A binder for this site has to cover exposed nonpolar side chains while also satisfying the charges that surround them. The target, a peptidase from Chloroflexota (possibly a single domain of it), presents a helix on which isoleucines lie among lysines and glutamate, with aromatic and acidic residues on nearby loops and strands.

Target sequence: MKIPKAFREAMLSHAIENYPNECCGVLSGMDNIATYHYPMENAASSPFRYEFEGKEHIKVIKSIEEHNWDVLCIYHSHTGSEARLSDTDLRLITYPDSYYLIISLKDSDNPDIRAYKVEELTEWTSEAPATYGNPIEEPIDWI

Starting nanobody: QVQLQESGGGLVQAGGSLRLSCAASGNVSRIYIMGWYRQAPGKEREFVAAITRFGSTDYADSVKGRFTISRDNAKNTVYLQMNSLKPEDTAVYYCASLGNRYWGQGTQVTVSS

All structures here were predicted, and every verdict on binding was computed from their interfaces rather than measured. Numbering runs sequentially along each chain and follows no antibody scheme.

In the starting model, binder I33 in CDR1 rested against target H57, I58 and I61, while A50, T52 and D58 of CDR2 gathered around the same I58. Salt bridges joined binder D58 to target K59 and K62, binder R30 to target D97, and binder R101 to target D70. Each round edited the best design so far, called the reference, and was compared with it.

Round 1 tried S29T in CDR1, and predicted binding stayed about the same. Threonine lay against target W124 as serine had, so its extra methyl group brought no evident advantage. The starting design remained the reference.

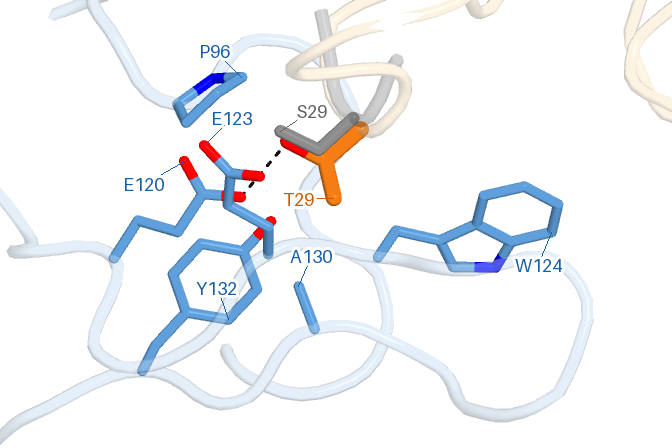
S29T near target E120 and W124, with the old side chain in gray, the new one in orange and target residues in blue. Throughout, dashed lines are the polar contacts of just the one model drawn; the text counts only contacts that most of the models share.

With S29G in round 2, the design again ranked level with the reference. Removing the side chain left only a glancing contact with target W124, which suggested that the serine's packing had contributed little.

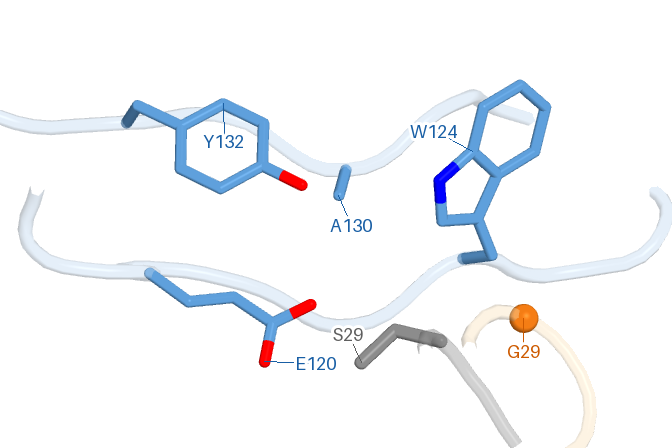
S29G beside target E120, W124, A130 and Y132.

Round 3 introduced L98Y in CDR3, and the design ranked far lower. Leucine had only grazed target I61 and E65, and tyrosine grazed E65 alone. Such light contacts did not explain so large a drop, though the bulkier ring may have disturbed the loop. Leucine was retained.

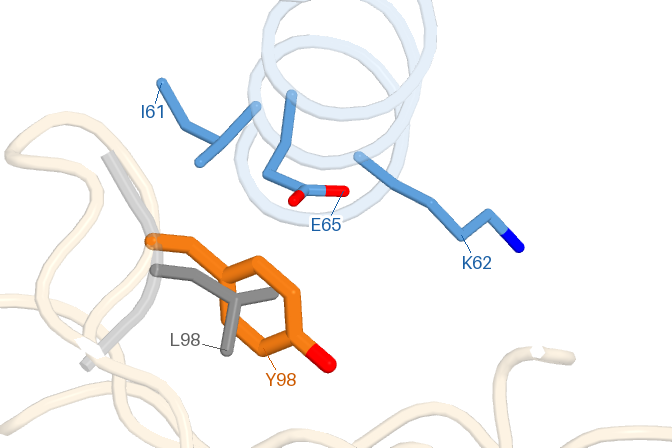
L98Y with target I61, K62 and E65.

In round 4, I33A in CDR1 made predicted binding much weaker. Isoleucine had fitted against target H57, I58 and I61, whereas alanine kept no lasting contact. A new hydrogen bond from binder Y32 to target H57 did not make up the difference. The likely cost was lost nonpolar packing on the helix, and the edit was dropped.

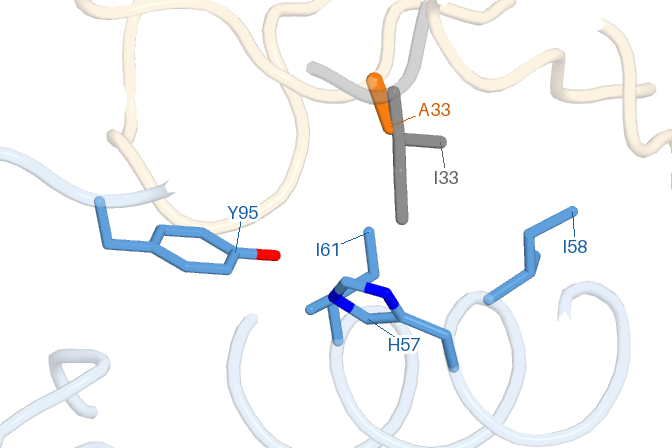
I33A with target H57, I58, I61 and Y95.

S29A, in round 5, left the ranking essentially unchanged. Alanine took over serine's contact with target W124, although the salt bridge between binder R30 and target D97 disappeared. That bridge therefore seemed dispensable, at least in this variant. The reference stayed as it was.

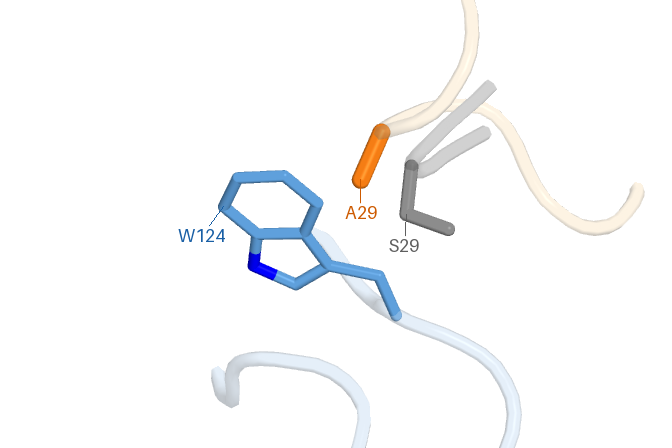
S29A near target W124, with the old binder laid onto the new pose.

Round 6 tested S29Y, which was predicted to bind about as well as the reference. Tyrosine, like serine, leaned on target W124. Neighboring aromatic rings can pack favorably, but no benefit appeared here and the edit was not kept.

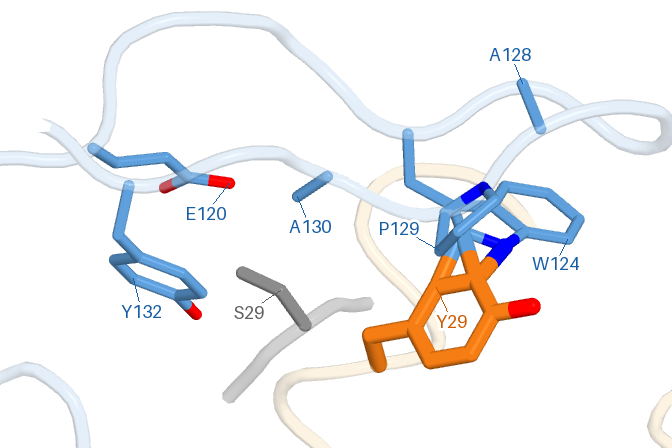
S29Y among target E120, W124, P129 and Y132.

Round 7 made V28I in CDR1, with no appreciable change in rank. Valine had no persistent contact with the target, and the longer isoleucine just brushed target W124, apparently too lightly to matter. Valine stayed.

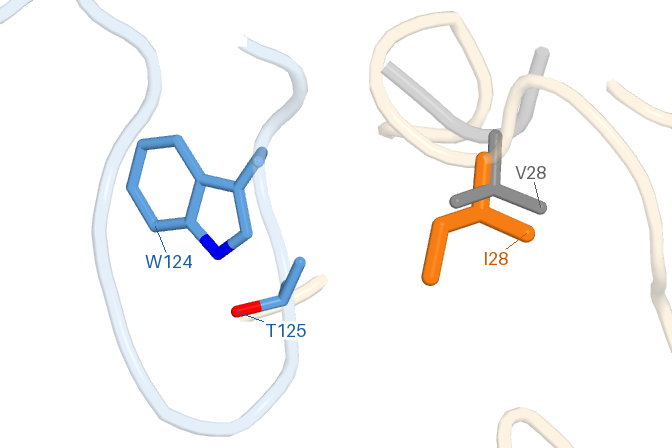
V28I beside target W124 and T125.

The edit in round 8 was I33F, and it ranked far worse. Where isoleucine had nestled against target H57, I58 and I61, the variant could not be placed reliably, so its contacts could not be interpreted. Phenylalanine is also hydrophobic, which suggested that size and shape mattered too. It was rejected.

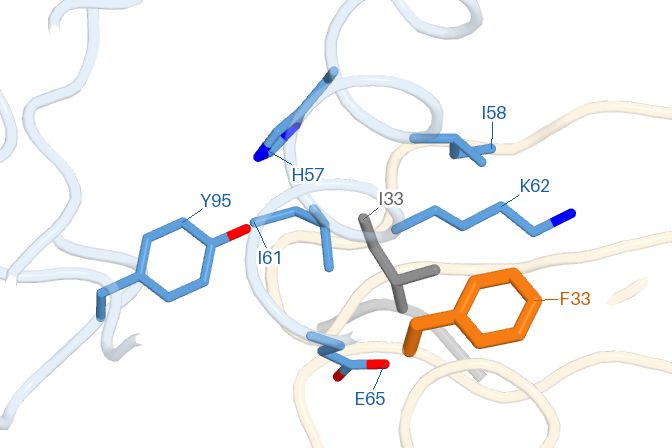
I33F with target H57, I58, I61 and Y95.

Round 9 brought I33R, and predicted binding was much weaker. Isoleucine's packing on the helix again gave way to an uncertain binding arrangement. A long, charged side chain is plausibly a poor partner for the target's isoleucines. With smaller, aromatic and charged replacements all faring badly, binder I33 appeared closely matched to this patch and was retained.

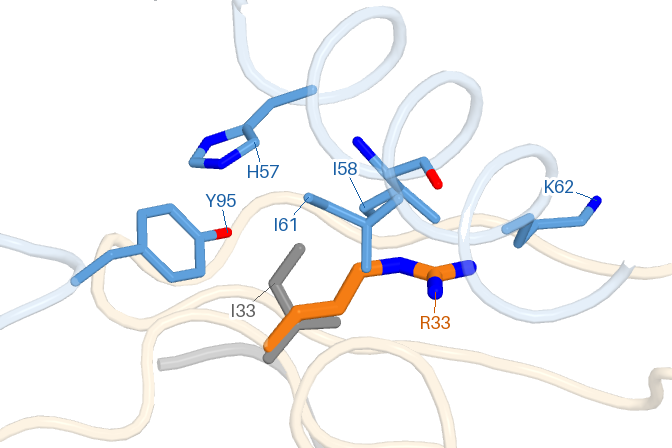
I33R near target H57, I58 and I61, with the variant laid onto the earlier design's pose.

In round 10, R101K in CDR3 ranked higher. Arginine had formed a salt bridge with target D70. Lysine preserved it and added hydrogen bonds to target N68 and to the backbone of target N68 and W69. Its compact ammonium group may have fitted among these acceptors more readily than arginine's broad, flat guanidinium. This design became the reference.

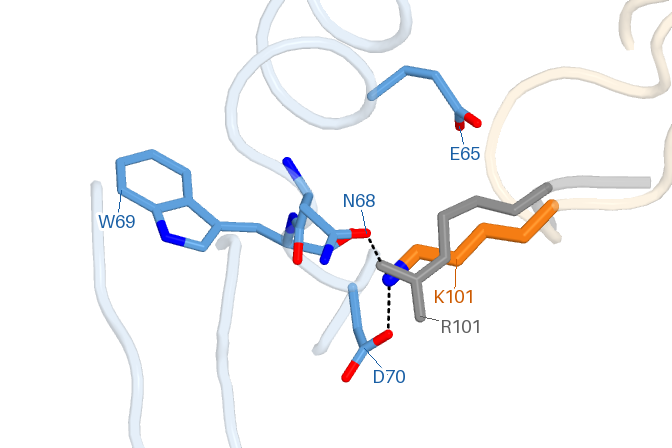
R101K with target E65, N68, W69 and D70.

Round 11 added G99S in CDR3, and the variant was predicted to bind worse. Glycine's backbone had hydrogen-bonded to target E65, while serine instead sat against target Y95. Elsewhere, binder R30 gained packing with target P96 and a salt bridge with target E120, and binder S29 lost the hydrogen bond it made to E120 in the new reference. Glycine may have allowed a backbone geometry that serine disfavored, and it was kept.

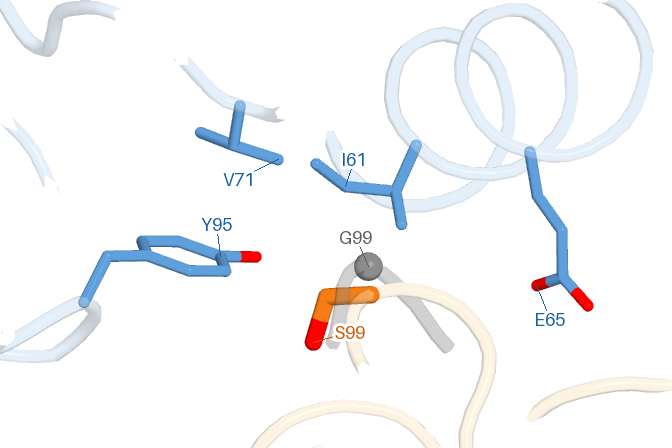
G99S among target I61, E65, V71 and Y95.

K101V, in round 12, ranked lower than the reference. Short and uncharged, valine surrendered lysine's salt bridge to target D70 and its hydrogen bonds to target N68 and W69, finding no stable partner. Binder S29 also lost its bond to target E120, and binder D58 its bridge to target K59. New packing of binder N27 and R30 against target W124 and P96, respectively, and a hydrogen bond from binder Y37 to target E65 did not compensate. The position seemed to need a positive charge, and lysine stayed.

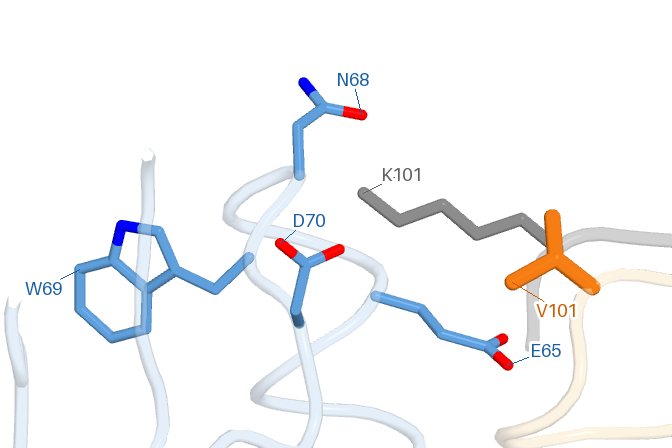
K101V with target E65, N68, W69 and D70.

Round 13 made F54G in CDR2, and predicted binding was stronger. Neither phenylalanine nor glycine held a steady contact with the target, so the contacts did not explain the gain. Glycine might have eased a turn in the loop, whose neighboring residues met the target helix. The design carrying both R101K and F54G became the reference.

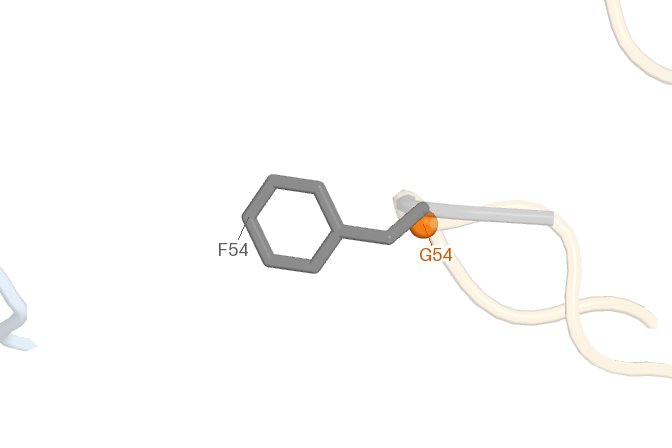
F54G, with no target residue close enough to be drawn.

Round 14 applied L98Y to this new reference, and it ranked worse. Leucine had lightly touched target I61, K62 and E65, whereas tyrosine pressed against E65 alone. Closer contact with that residue was thus no guarantee of a better interface. The penalty was milder than in round 3, but the edit was again discarded.

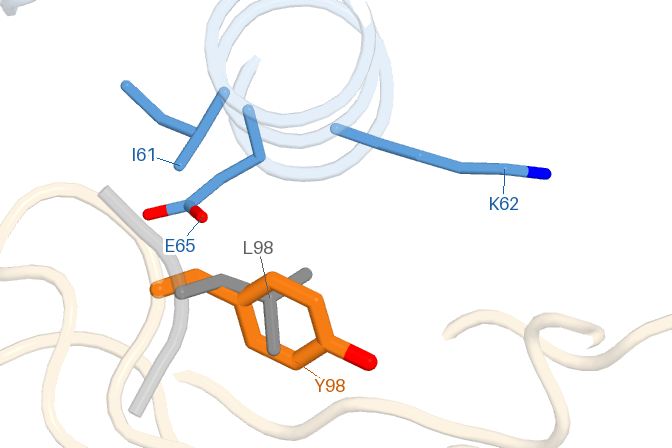
L98Y beside target I61, K62 and E65.

V28T, in round 15, made no real difference to predicted binding. In this reference valine rested against target W124, and the similarly shaped but more polar threonine lost that contact. As at binder position 29, touching the tryptophan seemed to count for little. The reference was unchanged.

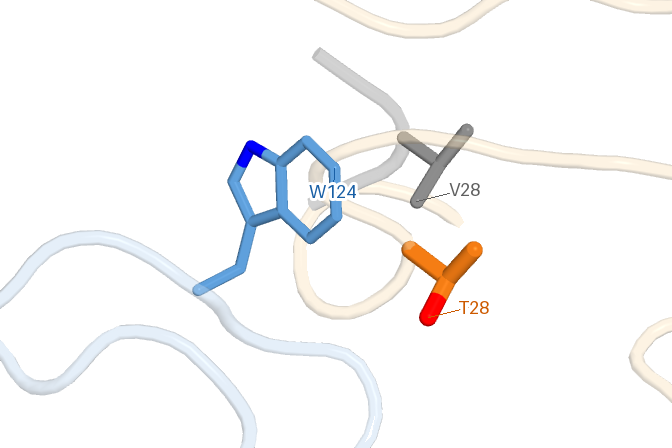
V28T near target W124.

In round 16, L98H ranked far lower. Histidine skimmed target I61 and E65 much as leucine had, losing only a faint contact with target K62, too little to account for the result. Since both histidine and tyrosine did poorly, a flexible aliphatic side chain may have supported CDR3 better than a rigid ring bearing polar atoms.

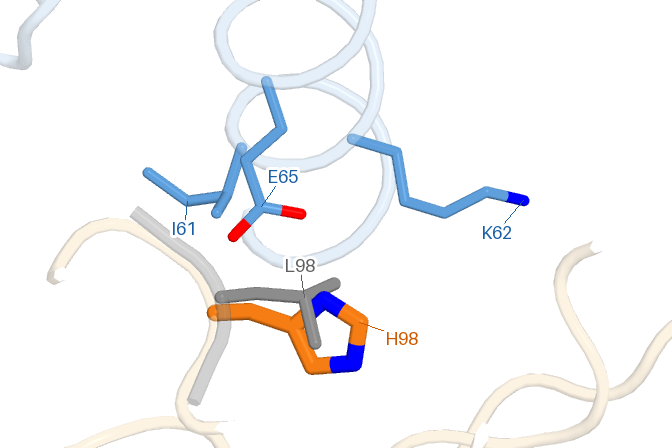
L98H with target I61, K62 and E65.

The best design overall carried R101K and F54G. It ranked higher than the starting nanobody, and its interface was predicted with moderate confidence. In its model, binder K101 still bridged to target D70, but the hydrogen bonds seen in round 10 were no longer evident, so they remained a tentative explanation for lysine's advantage.

Final nanobody: QVQLQESGGGLVQAGGSLRLSCAASGNVSRIYIMGWYRQAPGKEREFVAAITRGGSTDYADSVKGRFTISRDNAKNTVYLQMNSLKPEDTAVYYCASLGNKYWGQGTQVTVSS

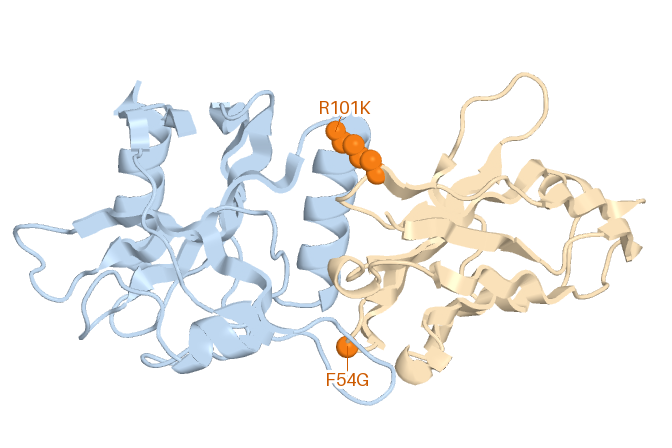
The whole final complex, with the target in pale blue, the binder in pale orange and side chains that differ from the start as orange spheres.

For this target, the predictions favored a binder that covered the helix with well-fitted aliphatic groups and paired the surrounding charges. They preferred isoleucine at binder position 33 against target H57, I58 and I61, leucine at 98, glycine at 99 with its backbone bonded to target E65, and lysine at 101 facing target D70. Glycine also outranked phenylalanine at binder position 54, without any direct contact. Binder F47, A50, T52, S56, T57 and D58 completed the modelled surface against the helix, though none was edited to test its importance. Changes at binder 28 and 29, near target W124, offered no predicted gain. The edits to avoid were shrinking, enlarging or charging binder I33, placing a polar ring at 98, adding a side chain at 99 and removing the positive charge at 101.